# A minibinder against metallo-beta-lactamase domain-containing protein 1-like

Target sequence, from isoform X2 of this *Pecten maximus* protein: MYEVIILKEGYSQTEGPGHQKACGTITLLKGPKNIIVDTGNPWDKDLILKGLEDNGILPFEVRFIVGTSALSDKVGNLNLFTGAIQIIAGKIFHHENYYLHAFHQGIPYEIDDDVEVVPTAGHTGSDVSVIVRNTKLGTVAVTGKYVSYVN

Starting minibinder, 68 residues: SVKLIGQPDSRPVGETDDKDFFLNVNPDGSRDLIVFDKKTSHVYVGPVPDMLAKLSPDDRKLVLANIN

Predicted structure:
């Protein structure tokens, strides 16, 4: 059974034409295979490490990193989790090893019986979401917030 | 219905046996519709007009009643 823990709540706000402040939500899925969904910005390092410590998890015990997109506020701390399998921008990889998966064809990647990574249509061609079933909250969908500028 | 995480400015705007619908309002005032398909677990996100055009008539009517 997975616990869904928000390590940082994301936000976005406009500061004027062509200027926005934003950060991505950082989510820990604590369970049989510990997962972090989005690793924030580089300056979120200490927040992530504190959140893991508070939940009794060492960085090397994180088995999967999922980036909902490859935007800068989703990939800021990949280096903390070099032993994890990474799922980002339609790629599945561990160190320099890349594994083909048909996300483009709408096929989910199953992490285990309760957790799958699914394509998210409508933003980029490679965005994903993480679906977690059988939690205390029921089914949870962890998605990324997309920062966009409207002309 | 599904619990949506990572979209802090979103709110639910409908549910059917097959789908959950959420409205997300961006800082510039533009609006996105988020659709979770309960059968496939797929997530769809896009501008409200584009997404409404892809919905069944019944789903469109439901969403329209809740987004204005």
């Amino acid at each position: 059974m997975y616990e869904v823990i928000i390590l940082k709540e994301g936000y976005s706000q406009t500061e004027g034409p062509g200027h926005q402040k934003a950060c991505g939500t950082i989510t820990l899925l604590k369970g049989p295979k510990n997962i972090i969904v989005d690793t924030g910005n580089p300056w979120d390092k200490d927040l992530i490490l504190k959140g893991l410590e508070d939940n009794g998890i060492l960085p090397f015990e994180v088995r999967f990193i999922v980036g909902t997109s490859a935007l800068s506020d989703k990939v800021g701390n990949l280096n903390l989790f070099t032993g994890a399998i990474q799922i980002i921008a339609g790629k599945i990889f561990h160190h320099e090893n890349y594994y083909l998966h048909a996300f483009h064809q709408g096929i989910p990647y199953e992490i285990d019986d309760d957790v799958e990574v699914v394509p998210t249509a409508g933003h980029t061609g490679s965005d994903v979401s993480v679906i977690v079933r059988n939690t205390k909250l029921g089914t949870v969908a962890v998605t990324g917030k997309y920062v966009s500028y409207v002309n | 219905s599904v619990k949506l995480i990572g979209q802090p400015d979103s709110r639910p705007v409908g549910e059917t046996d097959d789908k959950d619908f959420f409205l997300n309002v961006n800082p510039d005032g533009s609006r996105d519709l988020i659709v979770f398909d309960k059968k496939t677990s797929h997530v769809y996100v896009g501008p409200v007009p584009d997404m409404l055009a892809k919905l069944s008539p019944d789903d469109r009517k439901l969403v329209l009643a809740n987004i204005n």

The site centred on two stretches of target strand. Binder K3 and I5, in the first strand, formed backbone hydrogen bonds along target T139 to T143, while binder V43 and V45, in the fifth strand, paired with target A121. Binder D9 and N24 met the target's loop residue K145.

All structures and outcomes here came from computation, and none was measured. Each step was compared with the reference, the best design up to that point.

## The N-terminal segment and the loops

The predicted consequence of K3Y was preserved binding. Tyrosine kept the backbone hydrogen bonds to target T139 and A141, still lay against V140, and added contact with L137. Backbone pairing, which either residue can supply, probably mattered most here. The starting design remained the reference.

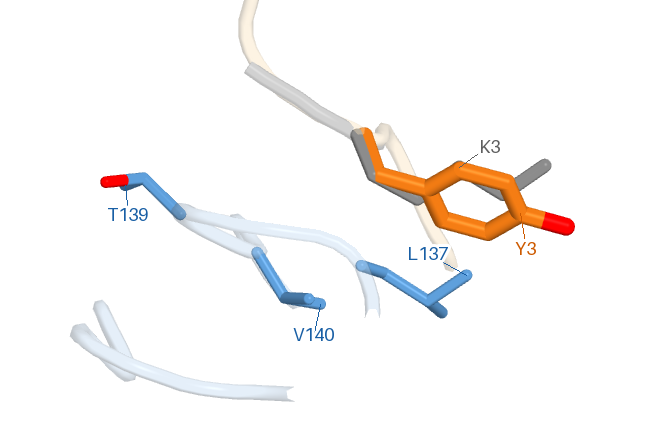
K3Y beside target L137, T139 and V140, with the old side chain gray, the new one orange and target residues blue. Only one of the repeated predictions is pictured each time, with dashes for its possible hydrogen bonds; the text follows the consensus of the predictions, so the two can differ.

For V2I/D9P, the computed verdict was strongly unfavorable. Binder V2 had rested against target T139, V140 and A141, and D9 had formed a salt bridge with target K145; the variant could not be placed reliably. Proline removes the charge and restricts the backbone, but the larger isoleucine may also have contributed.

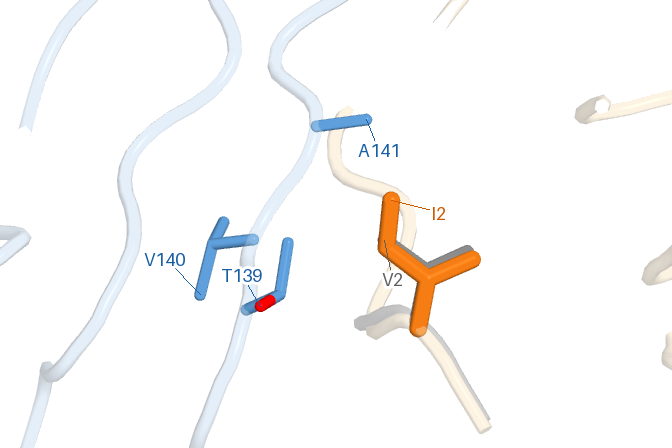
V2I with target T139, V140 and A141.

The P27T/D28L variant was dropped, being predicted to bind worse. Binder P27 had nestled against target S12 and Q13, whereas threonine only grazed T14. Leucine kept the contact with target V150 and added T14. Losing the proline's fit may have outweighed that gain, though neither replacement was tested alone.

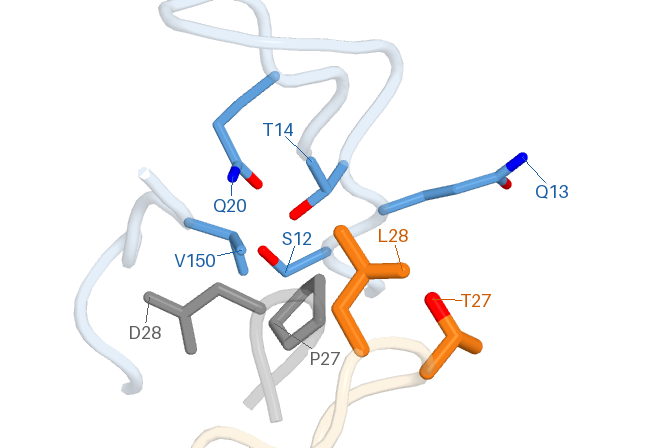
P27T/D28L with target S12, Q13, T14, Q20 and V150.

The D9Y mutant was expected to bind far less tightly than the reference. The salt bridge to target K145 disappeared, and tyrosine found no lasting partner. The binder also shifted, losing the contacts of its P27 and D28 with target S12, Q13 and V150. The charge pair thus seemed to help orient the whole binder.

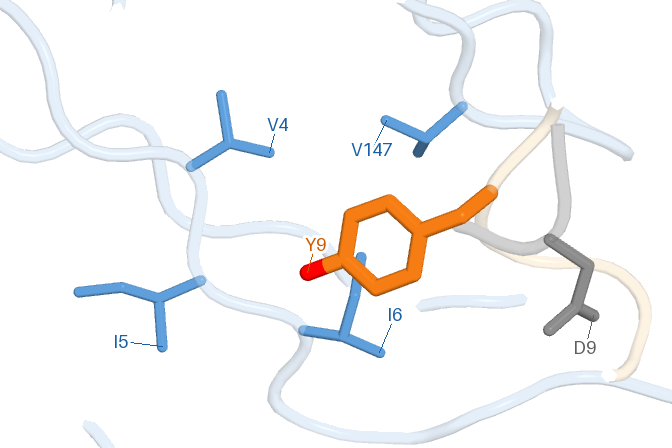
D9Y, with the old binder laid onto the new pose, near target V4, I5, I6 and V147.

S1V amounted to a downgrade in predicted binding. Serine had only brushed target T139, and valine made no persistent contact. So small a change in contacts did not explain the loss.

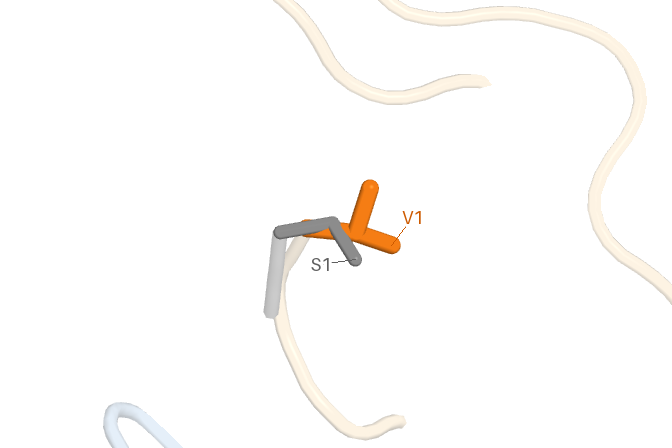
S1V, with no target residue close enough to be drawn.

## Around target T143 and K145

Q7H/V25T resulted in stronger predicted binding. Histidine retained glutamine's hydrogen bonds to target T143 and the backbone of G144, and also lay against G144 and K145. Binder T25 lightly touched target K145, where valine had had no steady partner. A flat, polar ring can combine hydrogen bonding with packing, but the credit could not be divided between the replacements. Both entered the new reference.

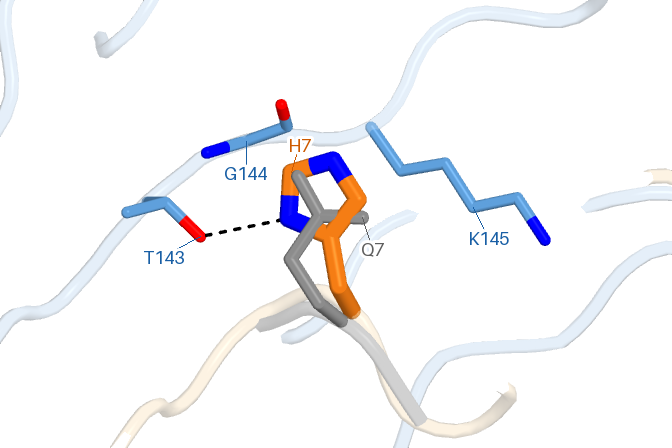
Q7H with target T143, G144 and K145.

On G6H/Y44I, the modelled verdict was heavily unfavorable. Binder G6 had skimmed target T25, T143, G144 and K145, and binder Y44 had leaned on target A121. No dependable bound arrangement emerged. Histidine may have been too large for the space at glycine, although the lost aromatic ring at position 44 could also have mattered.

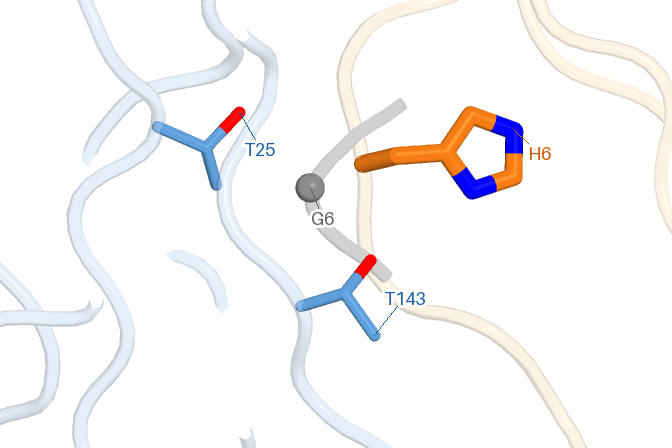
G6H with target T25 and T143.

The N24D variant was a keeper, predicted to bind better. Binder N24, initially hydrogen-bonded to target K145, only grazed it in the reference. Aspartate, similar in size but negatively charged, formed a salt bridge with it. Meanwhile binder D9 lost its own bridge to that lysine, and binder V45 lost contact with target H123. The net gain suggested that position 24 was the better place from which to pair with the charge. N24D was carried forward.

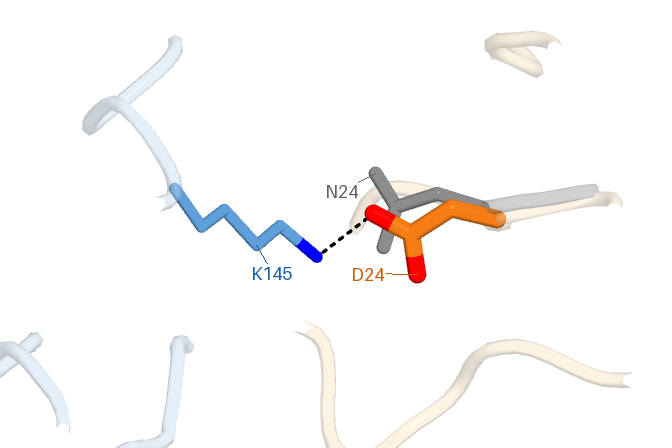
N24D with target K145.

The G6M mutant was computed to bind much more weakly than this new reference. Glycine's light contacts with target T25 and T143 to K145 gave way to a complex too uncertain to interpret. Since even flexible methionine failed, the binder's backbone probably passed too close to the target to leave room for a long side chain.

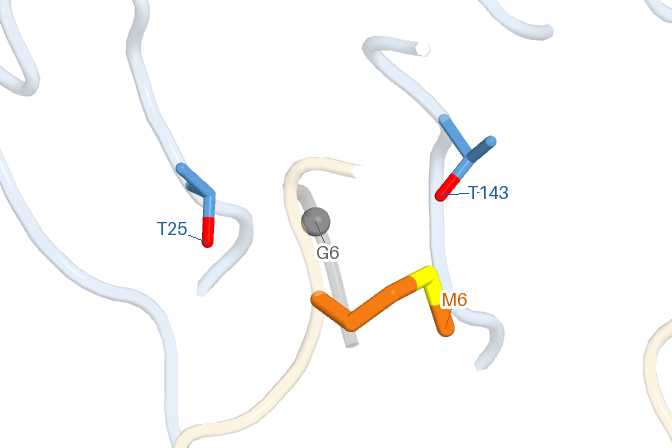
G6M, laid onto the earlier design's pose, with target T25 and T143.

G6W/V43A was a severe downgrade to modelled binding. Binder V43 had packed against target T120 and S129, and the variant had no trustworthy placement. Alanine would cover less of that surface, while tryptophan would probably crowd target T25 and T143. The result fitted the other replacements of G6 without isolating either cause.

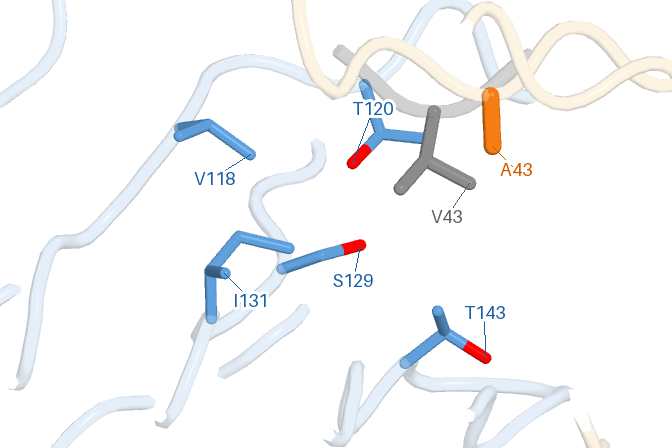
V43A with target V118, T120, S129, I131 and T143.

The consequence of N26Y was greatly weakened binding in the prediction. Asparagine had made only glancing contact with target K145 and S148, yet with tyrosine the binder's position became uncertain. The ring may not have fitted beside that loop: light contact need not mean spare room.

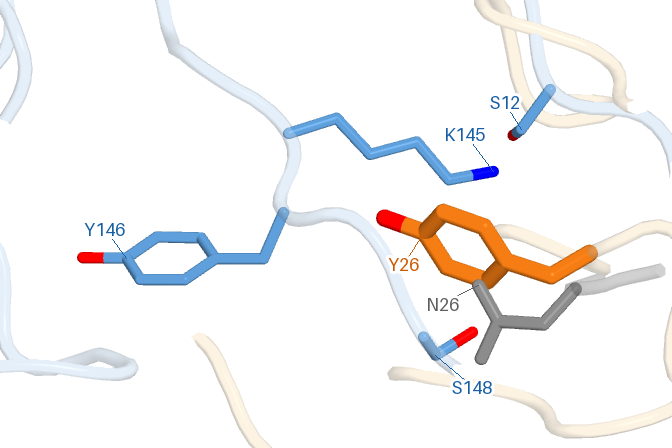
N26Y, laid onto the earlier design's pose, with target S12, K145, Y146 and S148.

## The paired strands and their flanks

For L4F/P8I, the predicted verdict was very unfavorable. Binder L4 had rested on target T143, and binder P8 on target E9; no convincing complex remained. Phenylalanine added bulk and isoleucine removed proline's constraint on the loop, and either could have disturbed the strand pairing.

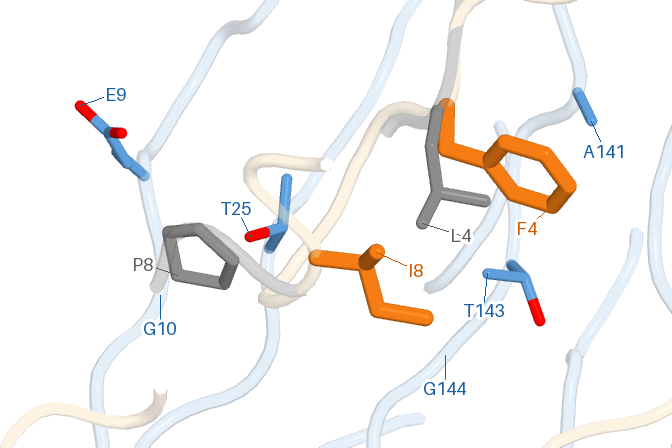
L4F/P8I with target E9, G10, T25, A141, T143 and G144.

The V2P/D24Y variant was discarded, with far worse computed binding. It could not be docked with confidence. Tyrosine removed the charge paired with target K145, while proline replaced the valine lying along target T139 to A141 and may have distorted the entry to the binder's first strand. Their separate effects were unknown.

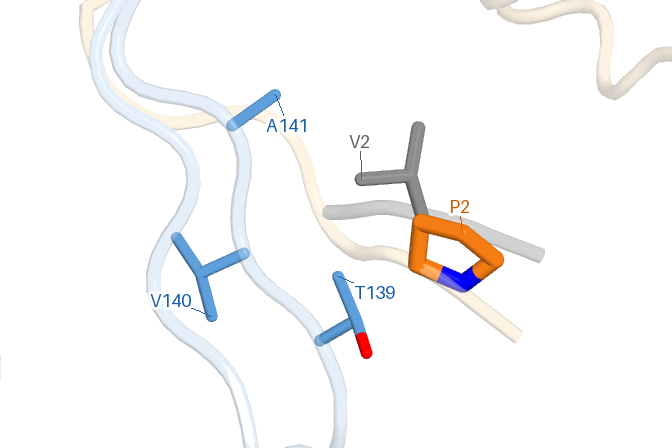
V2P with target T139, V140 and A141.

The V43T mutant was expected to bind less tightly than the reference. Threonine kept the backbone pairing with target A121 and the contact with T120, but lost S129. Elsewhere, binder H7 gained contacts with target T143 and G144, and binder S41 with target I131, while binder P27 left target T14. Threonine has nearly valine's shape, with a hydroxyl in place of a methyl, so this spot seemed to prefer a nonpolar group.

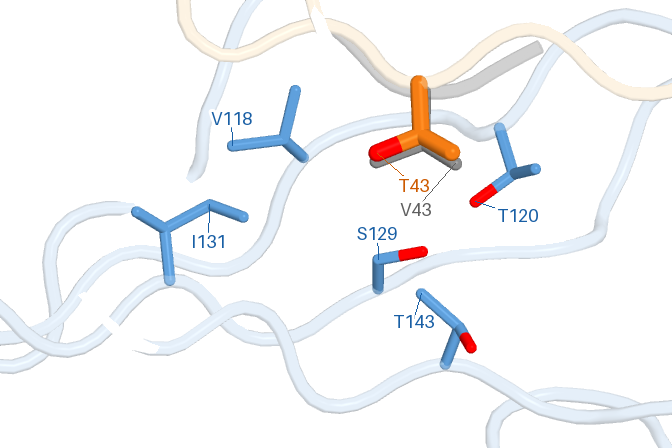
V43T with target V118, T120, S129, I131 and T143.

I5H/H42T came out as a large downgrade to predicted binding. Binder I5 had sat against target I6, V140 and V142, while binder H42 had hydrogen-bonded to the backbone of target G106 and touched P119. The variant had no reliable binding mode. A polar ring probably suited the hydrophobic patch poorly, and threonine may have been too short to replace H42.

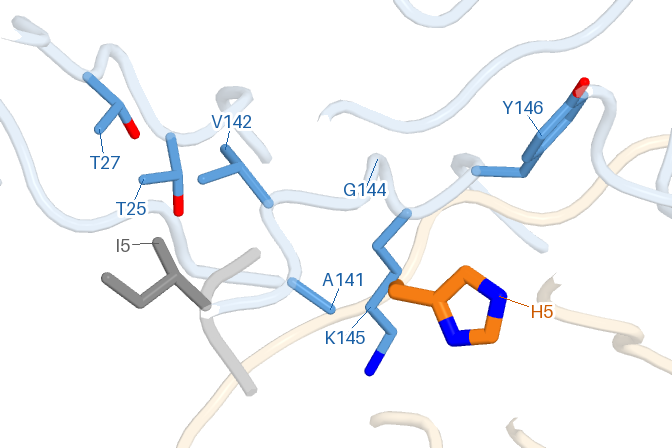
I5H, laid onto the earlier design's pose, with target T25, T27, A141, V142, G144, K145 and Y146.

L4V/I5V led to weaker modelled binding. Binder V5 kept isoleucine's partners, but binder V4 only grazed target A141 and T143. Binder K3 lost its packing with target V140, and binder P27 with target T14, although binder H7 gained contacts with target T143 and G144. The shorter side chains presumably filled the interface less well, and the reference stood.

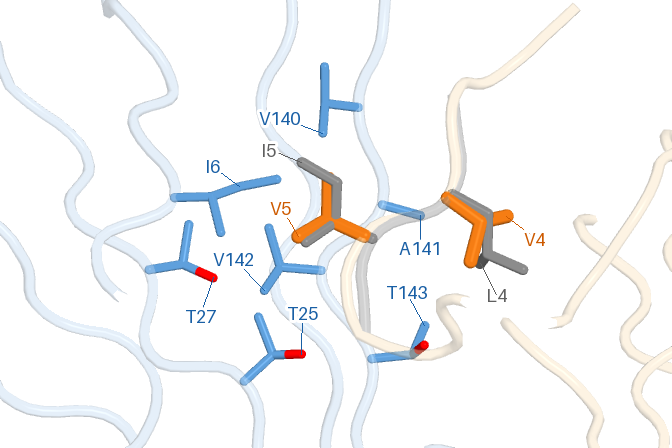
L4V/I5V with target I6, T25, T27, V140, A141, V142 and T143.

## The whole interface

The best design carried Q7H/N24D/V25T and was predicted to bind far better than the start.

Final sequence: SVKLIGHPDSRPVGETDDKDFFLDTNPDGSRDLIVFDKKTSHVYVGPVPDMLAKLSPDDRKLVLANIN

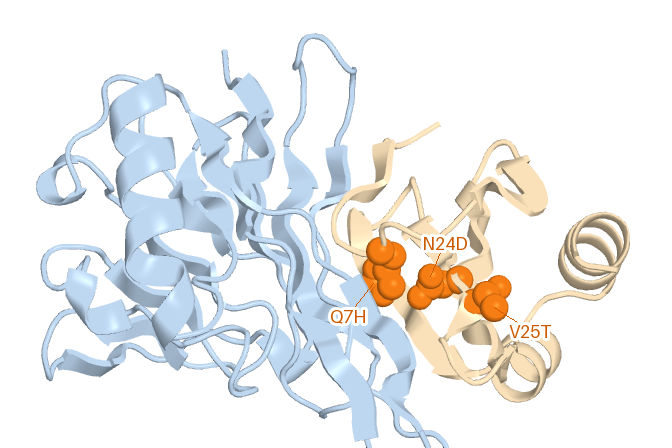
The final complex, with the target pale blue, the binder pale orange and side chains that differ from the start as orange spheres.

The predictions favored a binder whose backbone paired with target T139 to T143 through positions 3 and 5, and with target A121 through positions 43 and 45. Position 3 accepted lysine or tyrosine. Nearby, aliphatic side chains of matching size fared best: leucine at 4, valine at 43, and isoleucine at 5 against target I6, V140 and V142.

Around target K145, they favored a negative charge, best supplied with aspartate at binder position 24, together with the H7 and T25 pair. The changes to avoid were bulk at binder G6 or N26, a hydroxyl at 43, valine at 1, and removal of the lysine's acidic partner. They also supported keeping binder V2, P8, P27, D28, H42 and Y44, although that evidence, like the evidence for L4 and I5, came only from paired replacements.